# A minibinder on an archaeal response regulator, edit by edit

Our target is a response regulator from Archaea, a member of the family that relays signals in two-component systems. The binder is a 70-residue minibinder. Every structure and every outcome here comes from computation; nobody has measured binding at the bench.

Here is the target: MARILYVEDNLDTANAVKLILKSAGHEIELASNGKEGIEKAKSGFDLILLDIMLPDMSGWDIFGKLRNKGYSKKYAFLSAIPVSSERLAELKRAGVSGYITKPFTKEGLIEDVEKILK

And here is the starting design: GPSIEEIAASFVRRYGSLPDDMFEAAMDEVARRYERRLGRGLPVDEARAAARQLRRHARRALRRLRRARQ

The predicted pose of the binder on its target:
């Protein structure tokens, strides 16, 4: 059981991810842009899950603003932007716990998130 | 609506801190969306040309941003 913040501006995607992760027993809070995500992060989470392409800023910028504040135990991306294994290693050294690519299956998303939360 | 230069500047403001490969992937997505939007009212060649211009403006704006930070 984890408390997860998901920052995503596409309403259909946000609702789908919320339903999928809720079905796995997690509590999901949504934010539709970076500013809202930063505000909501202050309440504390086990995972903050970030899209990269948001209308006001990148998910990378949100990670940079939040990673040293203690608001979440873990940070991960959920994005259509592909990354190489070398880039993923660099992201992990910077404190990113995982990178989940779109599109995803229900089962794949649950597995990836639970792996990140371990 | 906004000019190509305004779109590129806004894109670089939002995504200019991404690592290069991620910046290029984000730019590809924005340029594809722009091309599709223009294609509703323009010939395909003109929409594609405008999308190429958007990429050029974004890369130029990114280089200026990085030089200013040196």
């Amino acid at each position: 059981m984890a408390r997860i913040l998901y920052v995503e501006d596409n309403l259909d995607t946000a609702n789908a991810v919320k339903l999928i992760l809720k079905s796995a027993g997690h509590e999901i809070e949504l934010a539709s842009n970076g500013k809202e995500g930063i505000e909501k992060a202050k309440s504390g989470f086990d995972l903050i899950l970030l899209d990269i392409m948001l209308p006001d800023m990148s998910g990378w910028d949100i990670f940079g603003k939040l990673r040293n504040k203690g608001y979440s135990k873990k940070y991960a991306f959920l994005s259509a932007i592909p990354v190489s294994s070398e880039r993923l290693a660099e992201l992990k050294r910077a404190g990113v716990s995982g990178y989940i690519t779109k599109p995803f299956t229900k089962e794949g998303l649950i597995e990836d998130v639970e792996k990140i939360l371990k | 609506g906004p000019s190509i230069e305004e779109i590129a500047a806004s894109f670089v403001r939002r995504y200019g801190s991404l690592p290069d490969d991620m910046f290029e992937a984000a730019m590809d997505e924005v340029a594809r969306r722009y091309e599709r939007r223009l294609g509703r009212g323009l010939p395909v060649d003109e929409a594609r040309a405008a999308a190429r211009q958007l990429r050029r403006h974004a890369r130029r704006a990114l280089r200026r941003l990085r030089r200013a930070r040196q």

The binder sits with helix 1, the loop after it and helix 2 against the target. At the end of helix 1, Arg14 lies on the target's Asp56 and Met57, and its backbone hydrogen-bonds with the backbone of Ser58. Tyr15 covers Met53 and Ser58, and its side chain hydrogen-bonds to the backbone of Leu54. In the loop, the backbone of Ser17 hydrogen-bonds to Trp60, Leu18 nestles against Ile52 and Trp60, and Pro19 rests on Arg87. On helix 2, Asp21 forms a salt bridge with Arg87, Met22 touches Ile81, Val83 and Arg87, Ala25 meets Ile81, and both Ala26 and Glu29 lean on Met53.

We change this design a little at a time. The best design so far is the template, and each variant is compared with it.

## 1. p.Leu18Phe + p.Pro19Ser

Both edits fall in the loop. In the template, Leu18 fills a space beside the target's Ile52 and Trp60, while Pro19 sits on Arg87. The variant is predicted to bind much more weakly, so the template stays. The model finds no placement it trusts, which leaves no new contacts to read. Phenylalanine is still nonpolar but bulkier, and may not fit where leucine does; the loss of proline could matter equally.

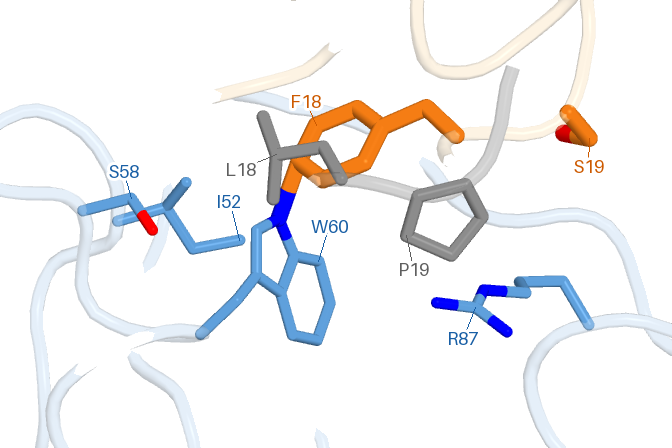
Close-up of p.Leu18Phe + p.Pro19Ser, with the old side chains in gray, the new ones in orange, and the target's Ile52, Ser58, Trp60 and Arg87 in blue. Throughout, dashed lines are the polar contacts of just the one model drawn; only those that persist from model to model count as bonds in the text.

## 2. p.Arg14Phe + p.Met22Ile

One edit is on each helix. Arg14 touches the target's Asp56 and Met57 and pairs backbone to backbone with Ser58; Met22 lies against Ile81, Val83 and Arg87. This variant comes out far behind in the prediction, and the template is kept. Again there is no reliable pose. One plausible factor is charge: phenylalanine removes a positive side chain beside the negative Asp56. The methionine edit may contribute too.

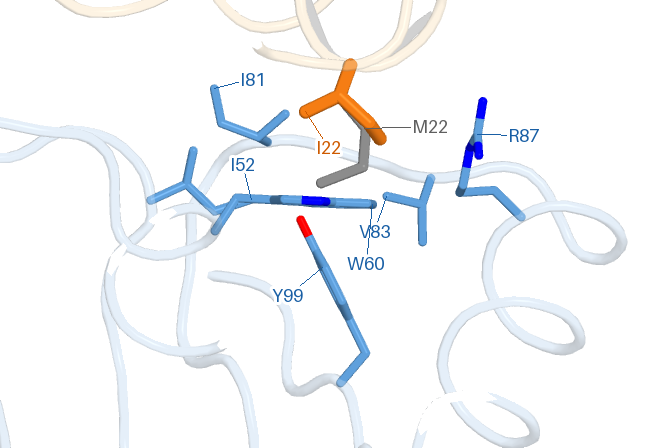
Close-up of p.Met22Ile, with the target's Ile52, Trp60, Ile81, Val83, Arg87 and Tyr99.

## 3. p.Tyr15Asn + p.Glu29Phe

Tyr15, near the end of helix 1, covers the target's Met53 and Ser58 and hydrogen-bonds to the backbone of Leu54. Glu29, on helix 2, touches Met53. With both replaced, the variant is predicted to bind better, and it becomes the template. Asn15 makes only slight contact with Ile52, Met53 and Ser58. Phe29 reaches Met53, Ala80 and Ile81. Nearby, Ala26 gains Ile81 while Met22 and Ala25 lose it. A nonpolar ring suits those neighbors of Phe29, but the two edits arrive together, so neither can claim the gain.

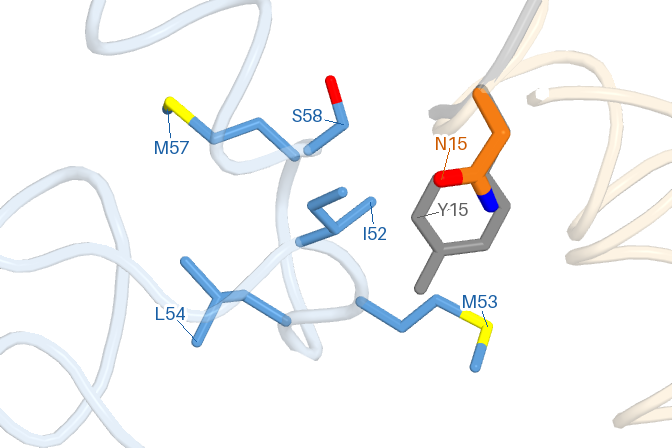
Close-up of p.Tyr15Asn, with the target's Ile52, Met53, Leu54, Met57 and Ser58.

## 4. p.Met22Phe + p.Ala25Ile

These edits sit one turn apart on helix 2. In the new template, Met22 touches the target's Val83 and Arg87, and Ala25 touches Pro82. The pair is predicted to be strongly deleterious, and the template stands. The model offers no dependable interface for it. Both new side chains are bulkier, so crowding is a reasonable guess, though the two effects cannot be separated here.

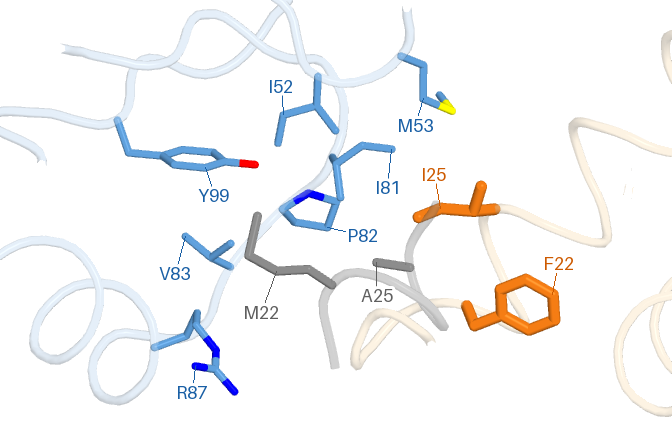
Close-up of p.Met22Phe + p.Ala25Ile, laid onto the earlier design's pose, with the target's Ile52, Met53, Ile81, Pro82, Val83, Arg87 and Tyr99.

## 5. p.Leu18Lys + p.Asp21Glu

Back to the loop and the start of helix 2. Leu18 lies against the target's Ile52 and Trp60, and Asp21 holds its salt bridge with Arg87. The variant is predicted to weaken binding severely, and we keep the template. No confident arrangement emerges. Lysine brings a positive charge to a largely nonpolar spot, a likely handicap. Glutamate keeps the negative charge but is longer, and its share of the loss is unknown.

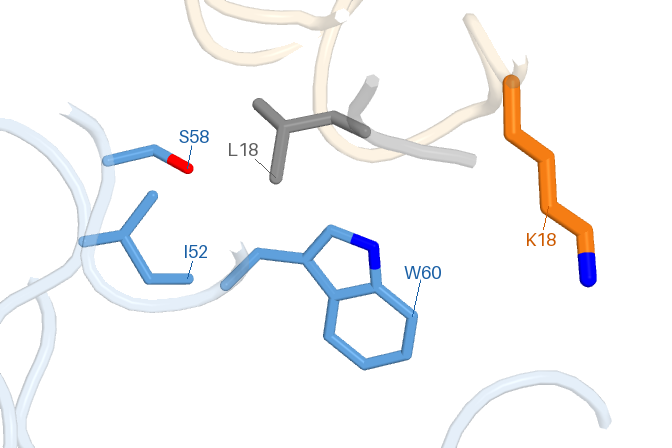
Close-up of p.Leu18Lys, laid onto the earlier design's pose, with the target's Ile52, Ser58 and Trp60.

## 6. p.Asn15Phe + p.Ala25Ile

Asn15 only grazes the target's Ile52, Met53 and Ser58, and Ala25 touches Pro82. Here the prediction is essentially neutral, and the template does not change. Phe15 settles on Met53 and Ser58, and Ile25 touches Ile81 and Pro82. Arg14 gains a side-chain hydrogen bond to the backbone of Pro55, and Met22 reaches Trp60 and Ile81. Against that, the backbone hydrogen bond from Ser17 to Trp60 disappears, Asp21 loses its packing on Arg87, and Ala26 leaves Ile81. The added nonpolar contact may simply be offset by these losses.

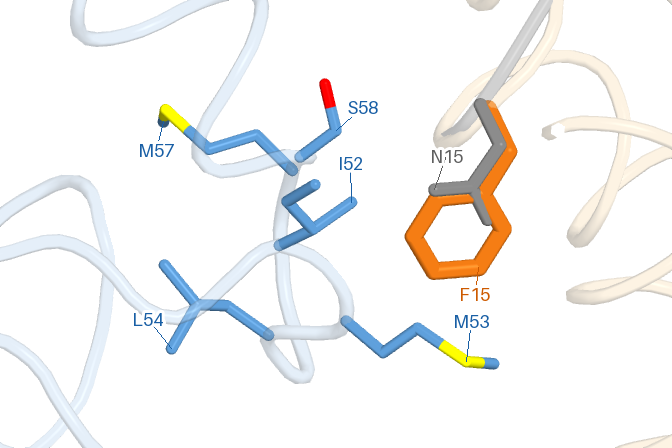
Close-up of p.Asn15Phe, with the target's Ile52, Met53, Leu54, Met57 and Ser58.

## 7. p.Phe29Glu + p.Val30Ala

Both positions are on helix 2. Phe29 touches the target's Met53, Ala80 and Ile81, and Val30 touches Met53. The variant comes out ahead in the prediction and becomes the template, with glutamate back at position 29. Glu29 contacts only Met53, Ala30 just brushes it, and a hydrogen bond from Ser17 to Asp61 is lost. So the prediction improves while contacts shrink. Less bulk around Met53 may sit more comfortably, but the edits are not separated.

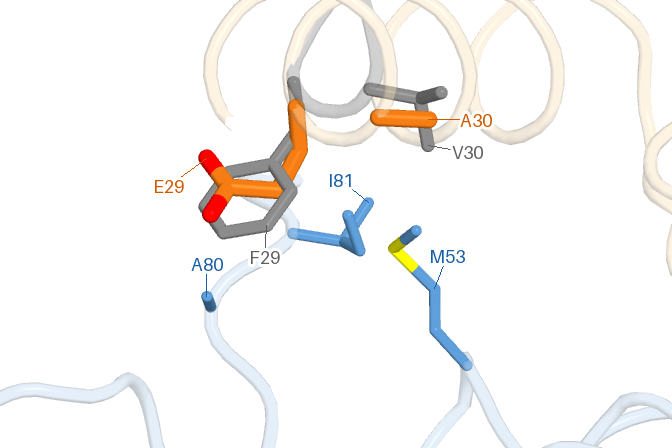
Close-up of p.Phe29Glu + p.Val30Ala, with the target's Met53, Ala80 and Ile81.

## 8. p.Arg14Ala + p.Glu29Asp

In this template, Arg14 is busy: its side chain hydrogen-bonds to the backbone of the target's Leu54 and lies along Pro55, Asp56 and Met57, while its backbone pairs with that of Ser58. Glu29 touches Met53. The variant is predicted to bind more weakly, and the template remains. Ala14 keeps Met57 and the backbone pairing but loses the rest. Asp29 touches Ile81 instead of Met53, Leu18 adds Ser58, and Ala25 adds Pro82. The likeliest cost is the loss of arginine's long, charged side chain, although the aspartate edit may add to it.

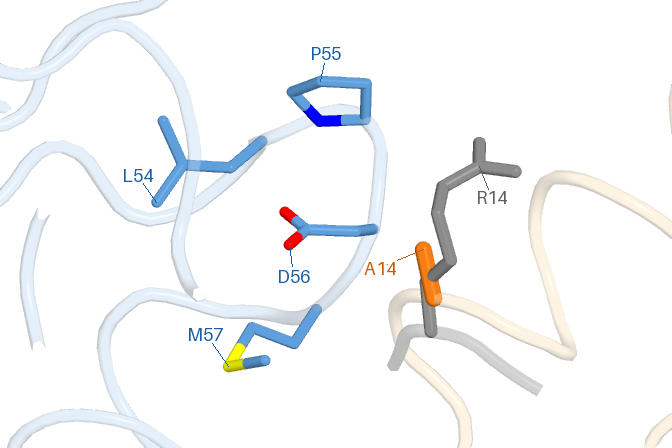
Close-up of p.Arg14Ala, with the target's Leu54, Pro55, Asp56 and Met57.

## 9. p.Phe11Leu + p.Asp21Glu

Phe11, on helix 1, lightly touches the target's Met53; Asp21 packs on Arg87 and forms the salt bridge with it. Binding is predicted to be much worse, so the template is retained. Yet Leu11 still brushes Met53, and Glu21 keeps the salt bridge and adds hydrogen bonds to Ser84. Ala25 gains Ile81 as Ala26 loses it. These contacts do not explain so large a drop.

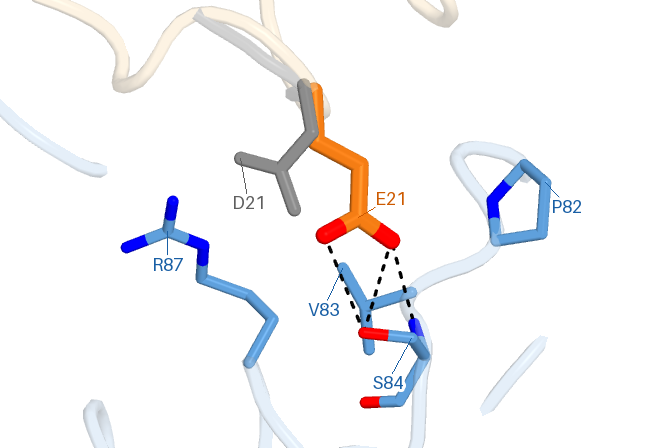
Close-up of p.Asp21Glu, with the target's Pro82, Val83, Ser84 and Arg87.

## 10. p.Ser17Pro + p.Ala26Pro

Two prolines go in, one in the loop and one within helix 2. Ser17 gives a backbone hydrogen bond to the target's Trp60, and Ala26 rests on Met53 and Ile81. The variant is predicted to be highly deleterious, and the template holds. Its placement cannot be trusted. Proline has no backbone N–H to donate and tends to disrupt the middle of a helix, so the binder's own fold may suffer.

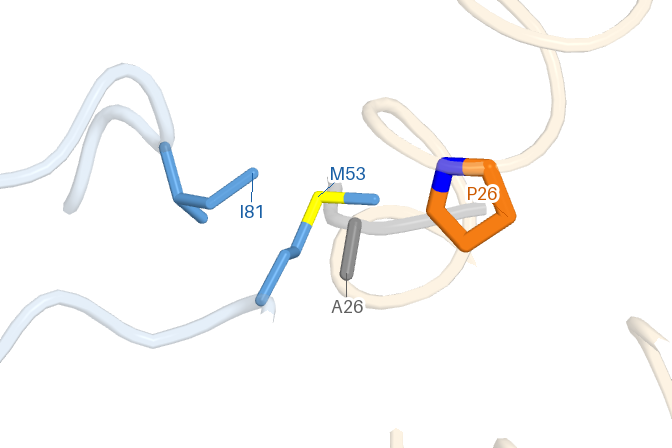
Close-up of p.Ala26Pro, laid onto the earlier design's pose, with the target's Met53 and Ile81.

## 11. p.Ala9Glu + p.Ser10Gly

Both residues are on helix 1, and neither has a steady contact with the target. The prediction barely distinguishes this variant from the template, which we keep. Glu9 and Gly10 make no steady contact either, though Arg14 loses its side-chain hydrogen bond to the backbone of Leu54. Edits away from the interface probably have little to disturb directly.

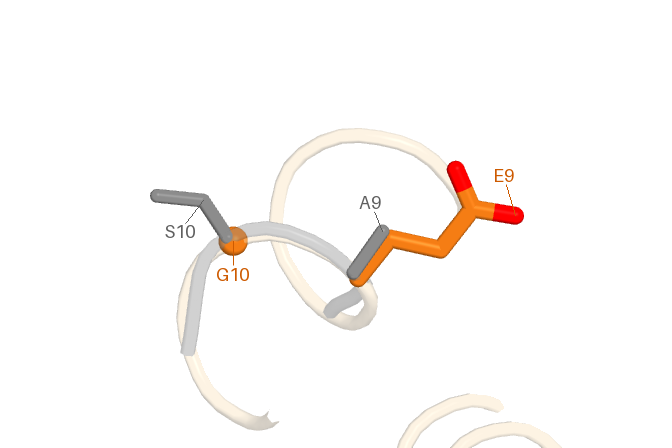
Close-up of p.Ala9Glu + p.Ser10Gly, with no target residue close enough to be drawn.

## 12. p.Asp21Asn + p.Glu29Val

Asp21 forms the salt bridge with the target's Arg87, and Glu29 touches Met53. With both edited, the variant falls far behind in the prediction, and the template stays in place. No pose is reliable enough to interpret. Asparagine is close to aspartate in size but carries no charge, so it cannot form that salt bridge; this is a probable cause, with valine's part unresolved.

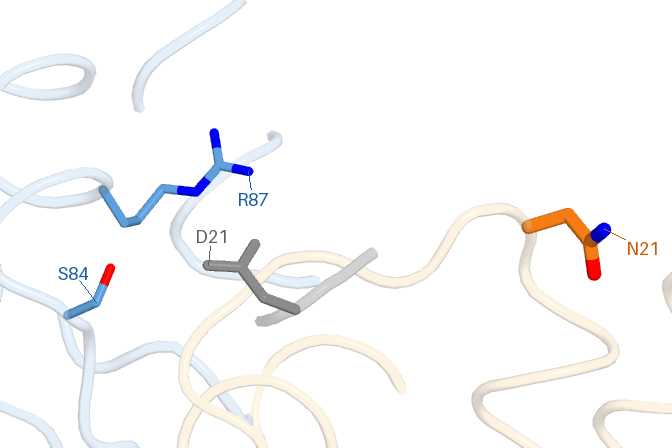
Close-up of p.Asp21Asn, laid onto the earlier design's pose, with the target's Ser84 and Arg87.

## 13. p.Phe11Tyr + p.Ala30Ile

Phe11 and Ala30, on helices 1 and 2, both lightly touch the target's Met53. This variant is predicted to bind far more weakly, and the template is unchanged. Tyr11 has no steady contact, Ile30 lies on Met53, and the whole pose shifts. Isoleucine's extra bulk may help push the binder out of place, but tyrosine could be involved as well.

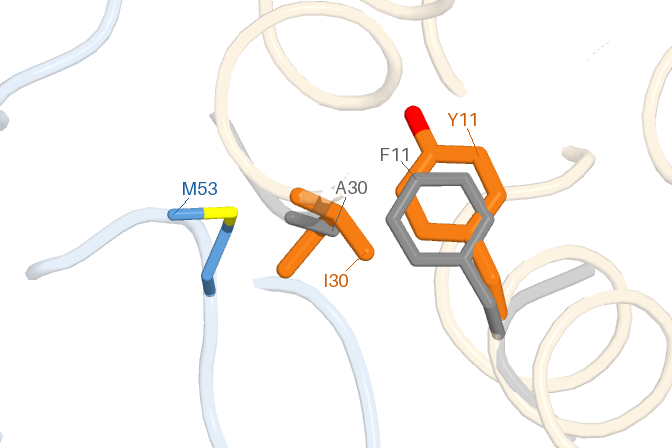
Close-up of p.Phe11Tyr + p.Ala30Ile, with the target's Met53.

## 14. p.Met22Leu + p.Gly39Pro

Met22 touches the target's Val83 and Arg87. Gly39, farther along helix 2, touches nothing on the target. The pair is predicted to weaken binding greatly, and we hold on to the template. Leu22 keeps both of its contacts. Ser17 trades its backbone hydrogen bond to Trp60 for one to Asp61, and Ala26 leaves Ile81. These modest changes hardly account for the drop; proline straining the helix is one possibility.

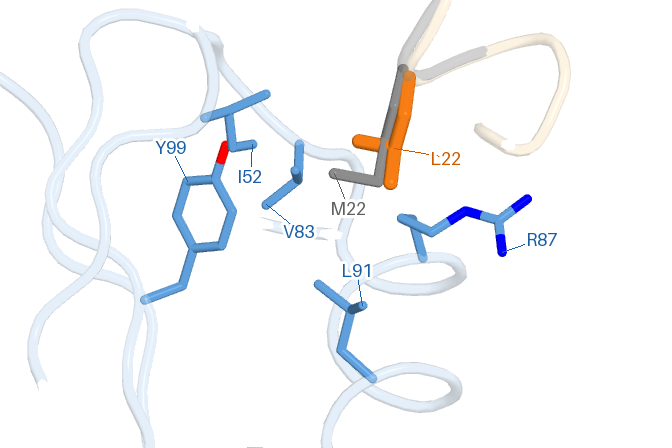
Close-up of p.Met22Leu, with the target's Ile52, Val83, Arg87, Leu91 and Tyr99.

## 15. p.Arg14Tyr + p.Asn15Lys

These neighbors close helix 1. Arg14 hydrogen-bonds to the backbone of the target's Leu54, lies on Pro55, Asp56 and Met57, and pairs through its backbone with Ser58. Asn15 grazes Ile52 and Ser58. The variant is predicted to do far worse, so the template carries on. The model cannot place it with confidence. Tyrosine lacks arginine's positive charge near Asp56, which may hurt, and Lys15 may add its own penalty.

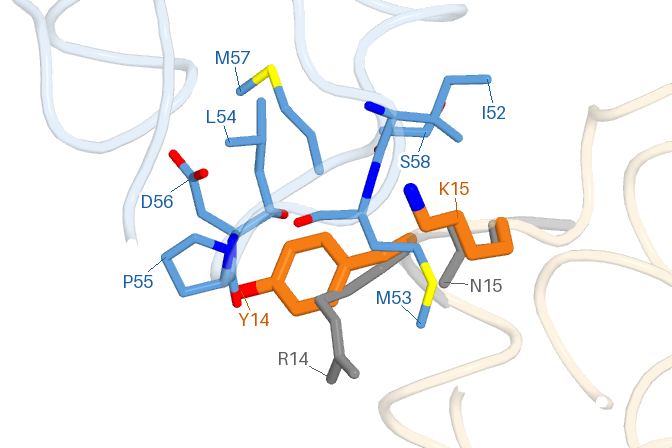
Close-up of p.Arg14Tyr + p.Asn15Lys, laid onto the earlier design's pose, with the target's Ile52, Met53, Leu54, Pro55, Asp56, Met57 and Ser58.

## 16. p.Asn15Trp + p.Leu18Val

Asn15 grazes the target's Ile52 and Ser58, and Leu18 lies against Ile52 and Trp60. Changing both is predicted to be severely deleterious, and the template is not replaced. Once more, the interface is too uncertain to read. Tryptophan is much larger than asparagine, and valine is smaller than leucine, so a poor fit at either position could be responsible.

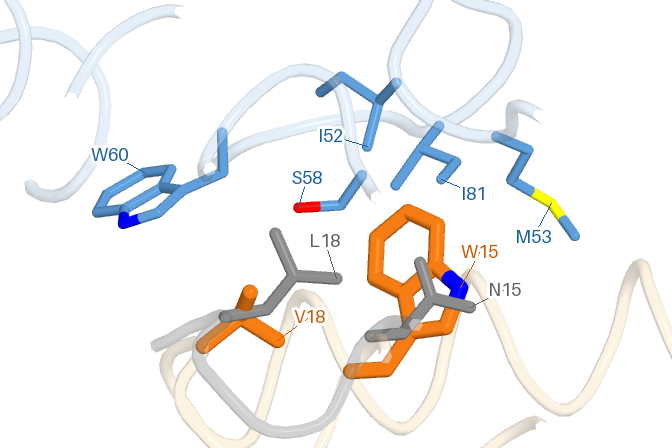
Close-up of p.Asn15Trp + p.Leu18Val, with the target's Ile52, Met53, Ser58, Trp60 and Ile81.

## The design we end with

The best design is the variant from section 7. It differs from the start by p.Tyr15Asn + p.Val30Ala, since position 29 returns to glutamate. It is predicted to bind much more tightly than the starting design, with a confidently modelled interface.

Final design: GPSIEEIAASFVRRNGSLPDDMFEAAMDEAARRYERRLGRGLPVDEARAAARQLRRHARRALRRLRRARQ

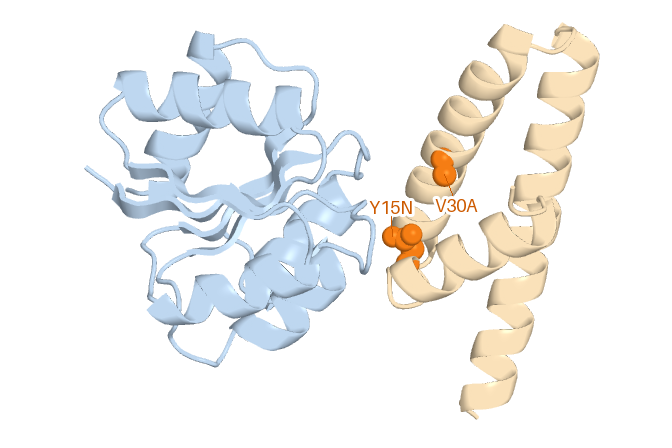
The whole final complex, with the target in pale blue, the binder in pale orange, and the side chains that differ from the start as orange spheres.

## What this target wants from a binder

The predictions favor a long, positively charged arginine at position 14, beside the target's Leu54 to Met57. Alanine, phenylalanine and tyrosine all do worse there, though always with a second edit.

At position 18, they favor leucine against Ile52 and Trp60. Phenylalanine, lysine and valine each accompany a large loss, so nonpolar character alone does not seem to be enough. Aspartate at 21 is the safest partner for Arg87. Asparagine loses the charge, and glutamate fares badly in both of its pairings, even when the salt bridge survives. Methionine at 22, near Val83 and Arg87, is also best left alone, although none of its replacements is tested singly.

Around Met53, small seems to suit: alanine at 26 and at 30, with glutamate at 29. Position 15 is more forgiving, since asparagine and phenylalanine score about alike, the latter alongside isoleucine at 25; lysine and tryptophan appear only in variants that fail in the prediction.

What to avoid, then, is proline in the loop at 17 or within helix 2, charge against Ile52 and Trp60, and extra bulk near Met53. More contact is not a reliable guide, because one of the predicted gains comes as contacts are lost. And since edits travel in pairs throughout, these lessons are leads to test one at a time.